Shaping a nanobody against a Pseudonocardia anti-anti-sigma factor

The surface this nanobody covers is a largely nonpolar patch of helices and adjoining loops, with a few charged side chains, on the anti-anti-sigma factor of Pseudonocardia sp. MH-G8. All structures and binding changes here come from a computer model's assessment of predicted interfaces, and none is measured.

Target sequence: MSSTHVGDAVVVSLTGVVDMLTAPRLLPAVDDCVTDGRCTLLAVDLRQVTFLASAGLVALMDVREFAEGRGLPFRVVTGDNRRVLRPFEITGIGRAVTVCGSMSEALSAPGRSGS

Starting nanobody: QVQLVESGGGLVQAGGSLKVSCAASGRTSDTFLVAWFRQAPGKEREFVSGIPYNGITFYADSVKGRFTISRDNTKNTVSLQMDSLKPEDTAVYYCAALVDENAIMGSDDDYKYWGQGTQVTVSS

Numbering is sequential along each chain. The binder's CDR3 lies against target Met20, Phe51, Ser54 and Ala55, while CDR1 reaches target Ser54, Ala55 and Val58. CDR2 covers the target helix from Leu57 to Glu65, and the framework meets target Ile90, Thr91 and Arg95. Every substitution is in the binder, and each mutant is compared with the parent sequence, the best design so far.

Does E101Q with D109E weaken or strengthen binding to the target?

Prediction: It strengthens binding, and both substitutions enter the parent sequence. In CDR3, Gln101 rests against target Met20 and Ala55 and keeps the backbone hydrogen bonds to target Ser54 and Ala55, just as glutamate did. Position 109 makes no lasting contact in either form. A neutral amide may suit these nonpolar neighbours better than a charge, but the contacts do not explain the gain.

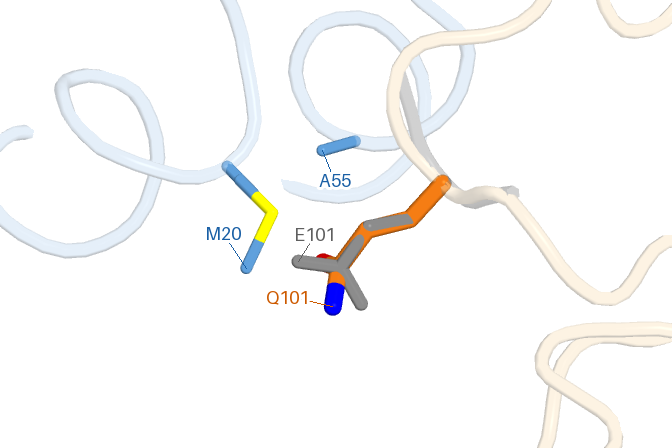
E101Q beside target Met20 and Ala55, with the old side chain gray, the new one orange and target residues blue. Only one of the repeated predictions is pictured each time, with dashes for its possible hydrogen bonds; the text goes by what most predictions agree on, which may be fewer bonds.

Is the N54D, A103Q mutant affinity-enhancing, affinity-reducing or neutral?

Prediction: Strongly affinity-reducing. Asn54 in CDR2 hydrogen-bonds to target Asp62, whereas aspartate puts a like charge beside it. In CDR3, Gln103 keeps alanine's backbone bonds to target Ser54. Repulsion is the likely cause, though the larger glutamine may contribute.

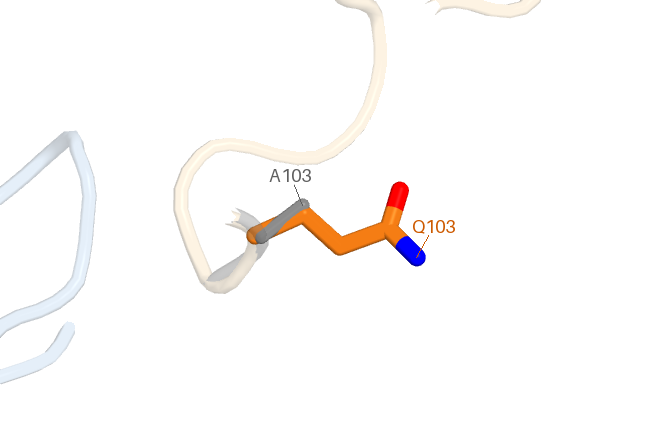
A103Q, with no target residue close enough to be drawn.

With I56T and I104Y, does binding drop?

Prediction: No, it holds about steady, and the parent stays. Ile56 in CDR2 lies against target Met61, Asp62 and Glu65; threonine keeps Met61 and hydrogen-bonds to Asp62. In CDR3, tyrosine extends position 104's reach from target Phe51 to Leu57, Pro87, Ile90 and Thr91. Broader contact brings no net gain, although the substitutions could offset each other.

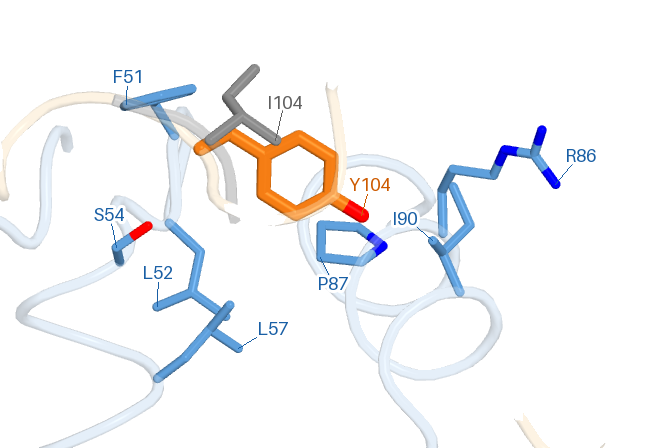
I104Y among target Phe51, Leu52, Ser54, Leu57, Arg86, Pro87 and Ile90.

Do F32E and A103P make this nanobody a weaker binder?

Prediction: Yes, much weaker. In the parent, Phe32 of CDR1 covers target Ser54, Ala55 and Val58, and the Ala103 backbone bonds to target Ser54. The mutant cannot be placed reliably, so its contacts are unknown. Glutamate brings charge to a mostly nonpolar spot, and proline lacks a backbone NH to donate; either could be responsible.

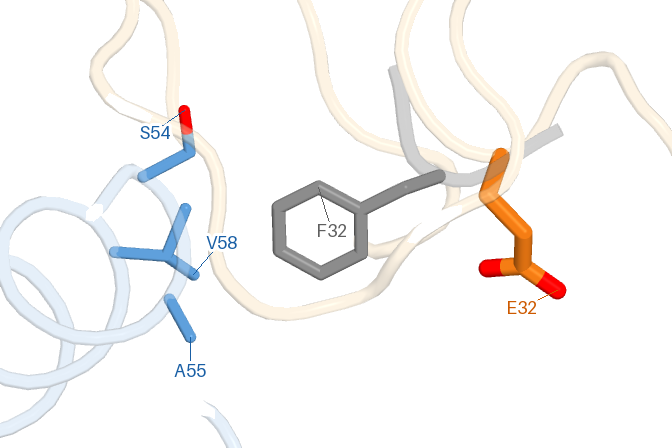
F32E laid onto the parent's pose, near target Ser54, Ala55 and Val58.

Does the F32D, Y59R mutant outperform the parent sequence?

Prediction: No, it underperforms badly. Asp32 loses the ring's contacts, and binder Ala103 and Met105 each lose a backbone hydrogen bond to target Ser54. In CDR2, Arg59 preserves tyrosine's backbone bond to target Thr91. This points toward position 32, whose ring may also steady CDR3 against the target.

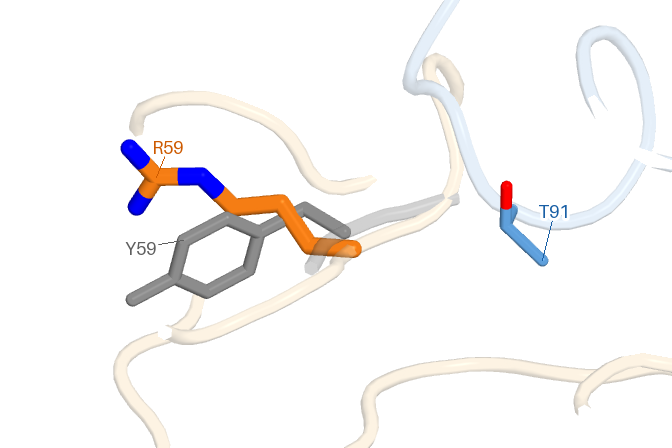
Y59R beside target Thr91.

Does L33A with A103I weaken or strengthen binding?

Prediction: It weakens binding greatly. Leu33 in CDR1 only grazes target Ser54, to which the Ala103 backbone is bonded, and the mutant has no dependable modelled arrangement. Branched isoleucine may crowd that close approach, or removing leucine may loosen the binder's own loops.

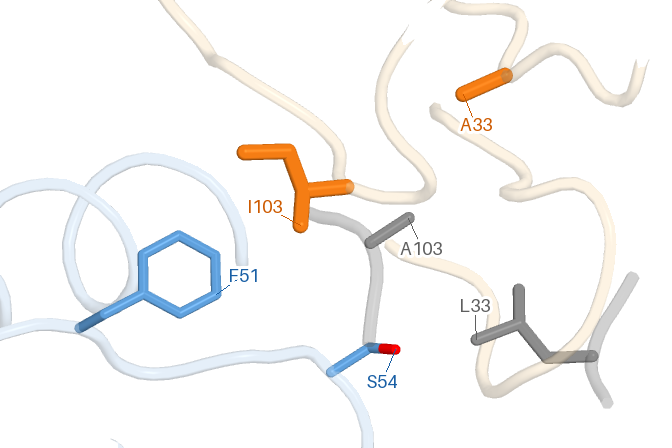
A103I and L33A near target Phe51 and Ser54.

How would you classify I104L with D108P: affinity-enhancing, affinity-reducing or neutral?

Prediction: Affinity-enhancing, and both join the parent sequence. Leu104 meets target Phe51 as isoleucine did, while position 108, also in CDR3, still has no lasting target contact. Leucine might fit the ring better, or proline might stiffen the loop, but the contacts give no explanation.

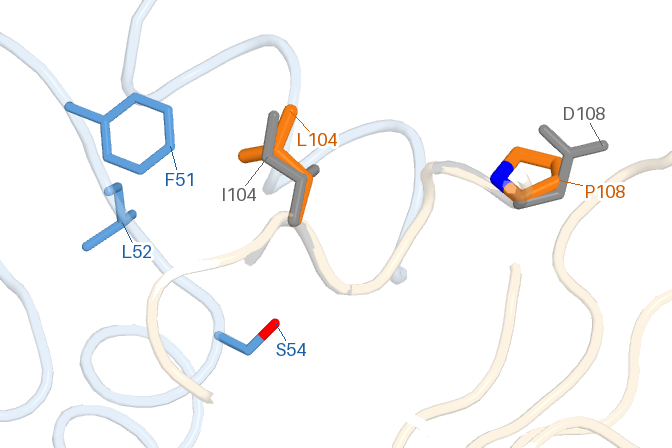
I104L and D108P, with target Phe51, Leu52 and Ser54.

Does binding drop in the I56L, F58D mutant?

Prediction: Yes, it drops steeply. In the parent's CDR2, Ile56 touches target Met61, Asp62 and Glu65, and Phe58 sits on target Leu57, Val58 and Met61. The mutant's position on the target is uncertain. Isoleucine to leucine is a mild change, so exchanging a ring for a charge on this hydrophobic patch is the likelier cause.

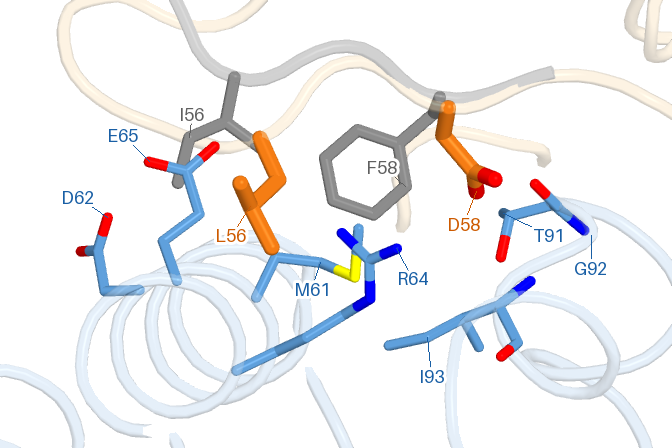
I56L and F58D laid onto the parent's pose, with target Met61, Asp62, Arg64, Glu65, Thr91, Gly92 and Ile93.

Do N54R and I56A make a weaker binder?

Prediction: No, binding is essentially unchanged, and neither is kept. Binder Arg54 gives up the hydrogen bond to target Asp62 and merely brushes target Val58. Ala56 retains only target Met61. That hydrogen bond and isoleucine's bulk both seem dispensable here, which favors repulsion over a lost bond as the explanation for N54D.

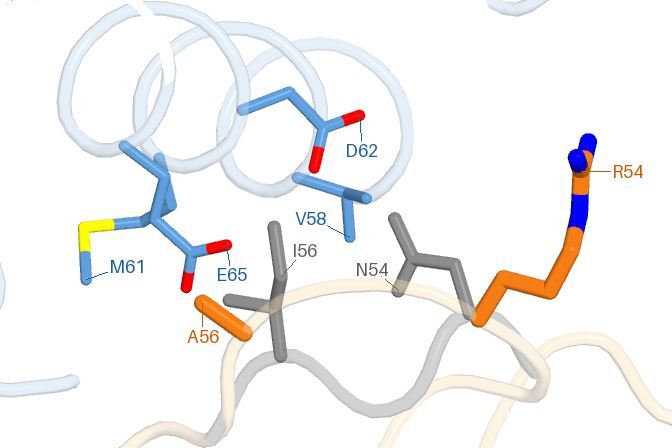
I56A and N54R beside target Val58, Met61, Asp62 and Glu65.

Does T31I with A103G outperform the parent sequence?

Prediction: No, they perform alike, so the parent stays. Position 31 in CDR1 makes no consistent contact as threonine or isoleucine. Gly103 keeps the backbone bonds to target Ser54, although binder Gln101 loses its packing against target Ala55. Position 103 appears to work mainly through its backbone.

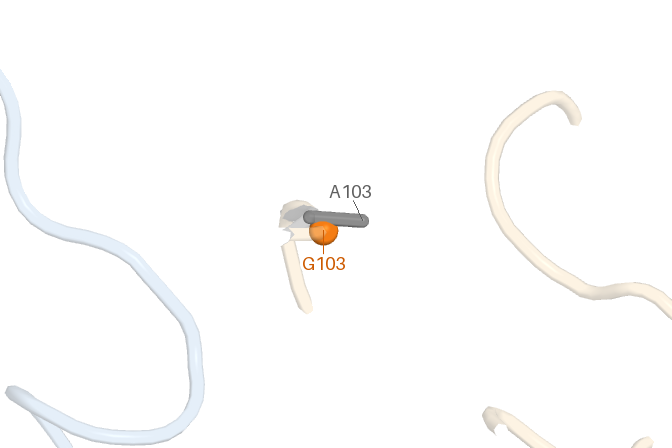
A103G, with no target residue near enough to be shown.

Does I56A with A103G weaken or strengthen binding?

Prediction: Neither; binding is about steady, and the parent is retained. Ala56 again touches only target Met61, Gly103 keeps its bonds to target Ser54, and binder Phe58 gains contact with target Ile93. Small side chains seem acceptable at both substituted positions.

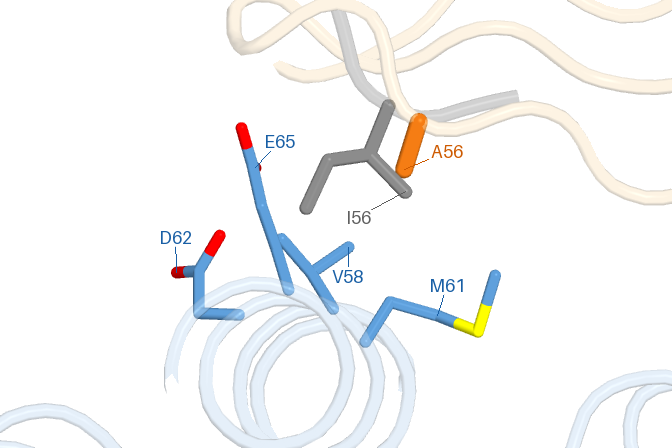
I56A beside target Val58, Met61, Asp62 and Glu65.

Is the N54I, N102A mutant affinity-enhancing, affinity-reducing or neutral?

Prediction: Sharply affinity-reducing. In the parent, Asn54 bonds to target Asp62, while Asn102 in CDR3 rests on target Met20 and hydrogen-bonds to its backbone. The model finds no trustworthy placement for the mutant. Since the N54R mutant manages without the Asp62 bond, suspicion falls on losing Asn102, though isoleucine beside a carboxylate could also be costly.

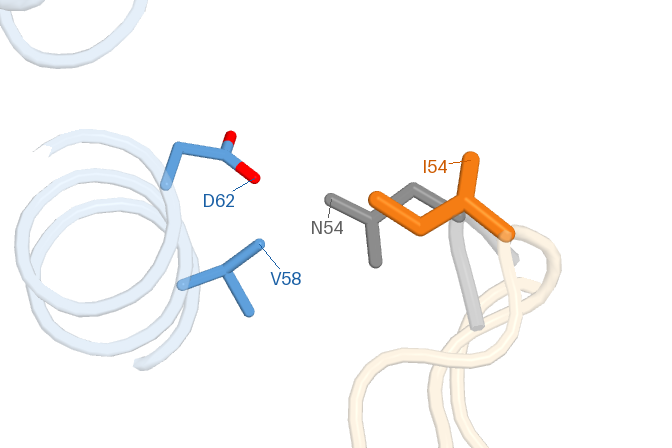
N54I laid onto the parent's pose, near target Val58 and Asp62.

With P52A and A103G, does binding drop?

Prediction: No, it climbs, and both substitutions are carried forward. Ala52 in CDR2 touches target Val58 as proline did, and Gly103 keeps the backbone bonds to target Ser54. A103G brings no gain with its earlier partners, which hints at P52A or the combination. Removing proline may let CDR2 settle better, but the contacts show no reason.

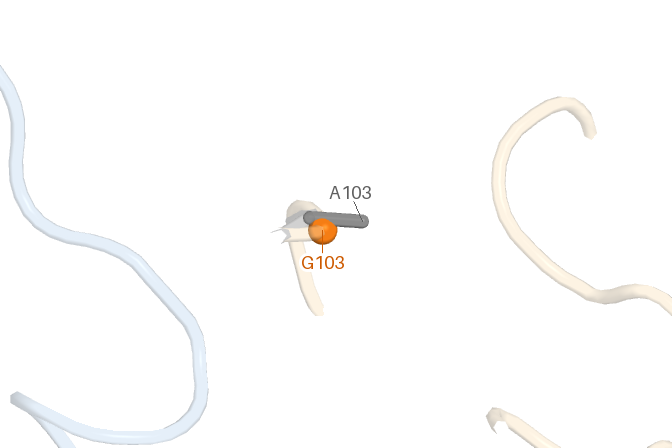
A103G, with no target residue within drawing distance.

Do F32L and L98K make a weaker binder?

Prediction: Yes, far weaker. The parent's Phe32 covers target Ser54, Ala55 and Val58, and Leu98 in CDR3 lightly touches target Ser54. The mutant's contacts cannot be assigned with confidence. Leucine may be a poor stand-in for the flat ring, or lysine's charge may disturb the base of the loop.

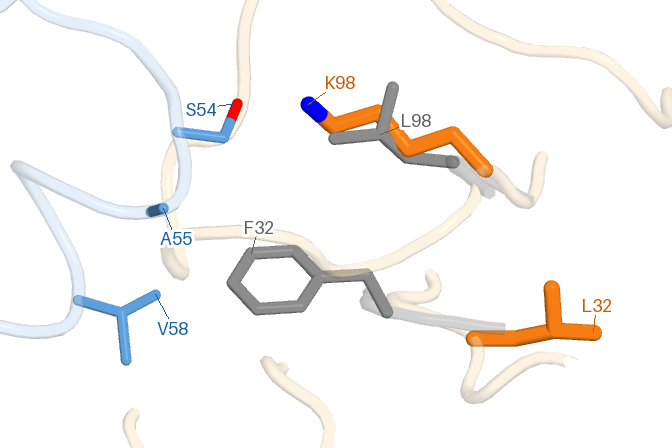
F32L and L98K laid onto the parent's pose, near target Ser54, Ala55 and Val58.

Does the F32P, F58L mutant outperform the parent sequence?

Prediction: No, it underperforms. Pro32 has no lasting target contact, and binder Gly103 and Met105 each lose a backbone bond to target Ser54, echoing the F32D mutant. Binder Leu58 keeps target Met61 and reaches Ile93 but leaves Leu57 and Val58. Framework Lys64 gains a hydrogen bond to the backbone of target Arg95, apparently too little to make up for the missing rings.

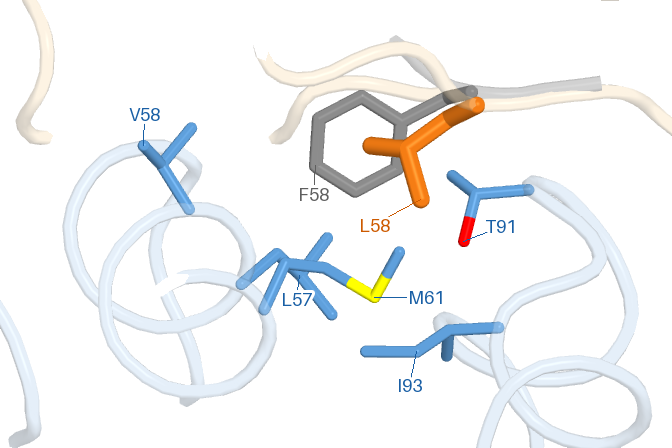
F58L among target Leu57, Val58, Met61, Thr91 and Ile93.

Does F58S with L98M weaken or strengthen binding?

Prediction: It weakens binding severely, and the modelled complex becomes unreliable. Serine is probably too small and polar to replace binder Phe58 on target Leu57, Val58 and Met61. Methionine is a gentler change for Leu98, which only skims target Ser54, but its share is unknown.

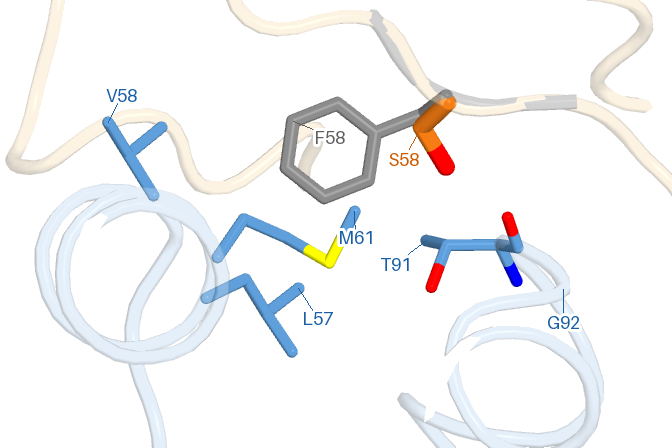
F58S laid onto the parent's pose, with target Leu57, Val58, Met61, Thr91 and Gly92.

The best design overall carries P52A, E101Q, A103G, I104L, D108P and D109E. It is predicted to bind far better than the starting nanobody, with a confidently modelled interface.

Final nanobody: QVQLVESGGGLVQAGGSLKVSCAASGRTSDTFLVAWFRQAPGKEREFVSGIAYNGITFYADSVKGRFTISRDNTKNTVSLQMDSLKPEDTAVYYCAALVDQNGLMGSPEDYKYWGQGTQVTVSS

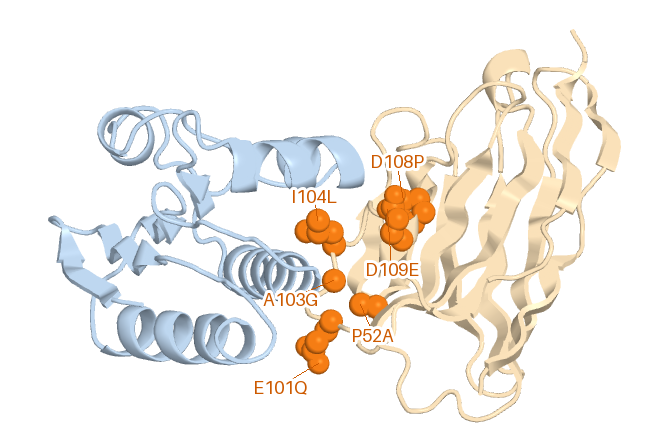
The final complex, with the target pale blue, the binder pale orange and side chains that differ from the start as orange spheres.

The predictions favor a binder that covers the target's nonpolar surface with aromatic rings: Phe32 over target Ser54, Ala55 and Val58, and Phe58 over target Leu57, Val58 and Met61. Every mutant replacing either fares worse, though always alongside another substitution. They also favor keeping the backbone hydrogen bonds from binder positions 101, 103 and 105 to target Ser54, with glycine or alanine at 103. Around these, the favored design has neutral amides at 101 and 102 by target Met20, leucine at 104 against target Phe51, and alanine at 52 against target Val58. Binder Phe47 and Met105 add hydrophobic contact at target Thr91, and binder Asp61 forms a salt bridge with target Arg95, but none of these is varied.

Binder position 56 tolerates smaller side chains, and position 59 bonds through its backbone. The predictions argue against a negative charge facing target Asp62, charged or small polar replacements for the rings, and proline or bulk at binder position 103.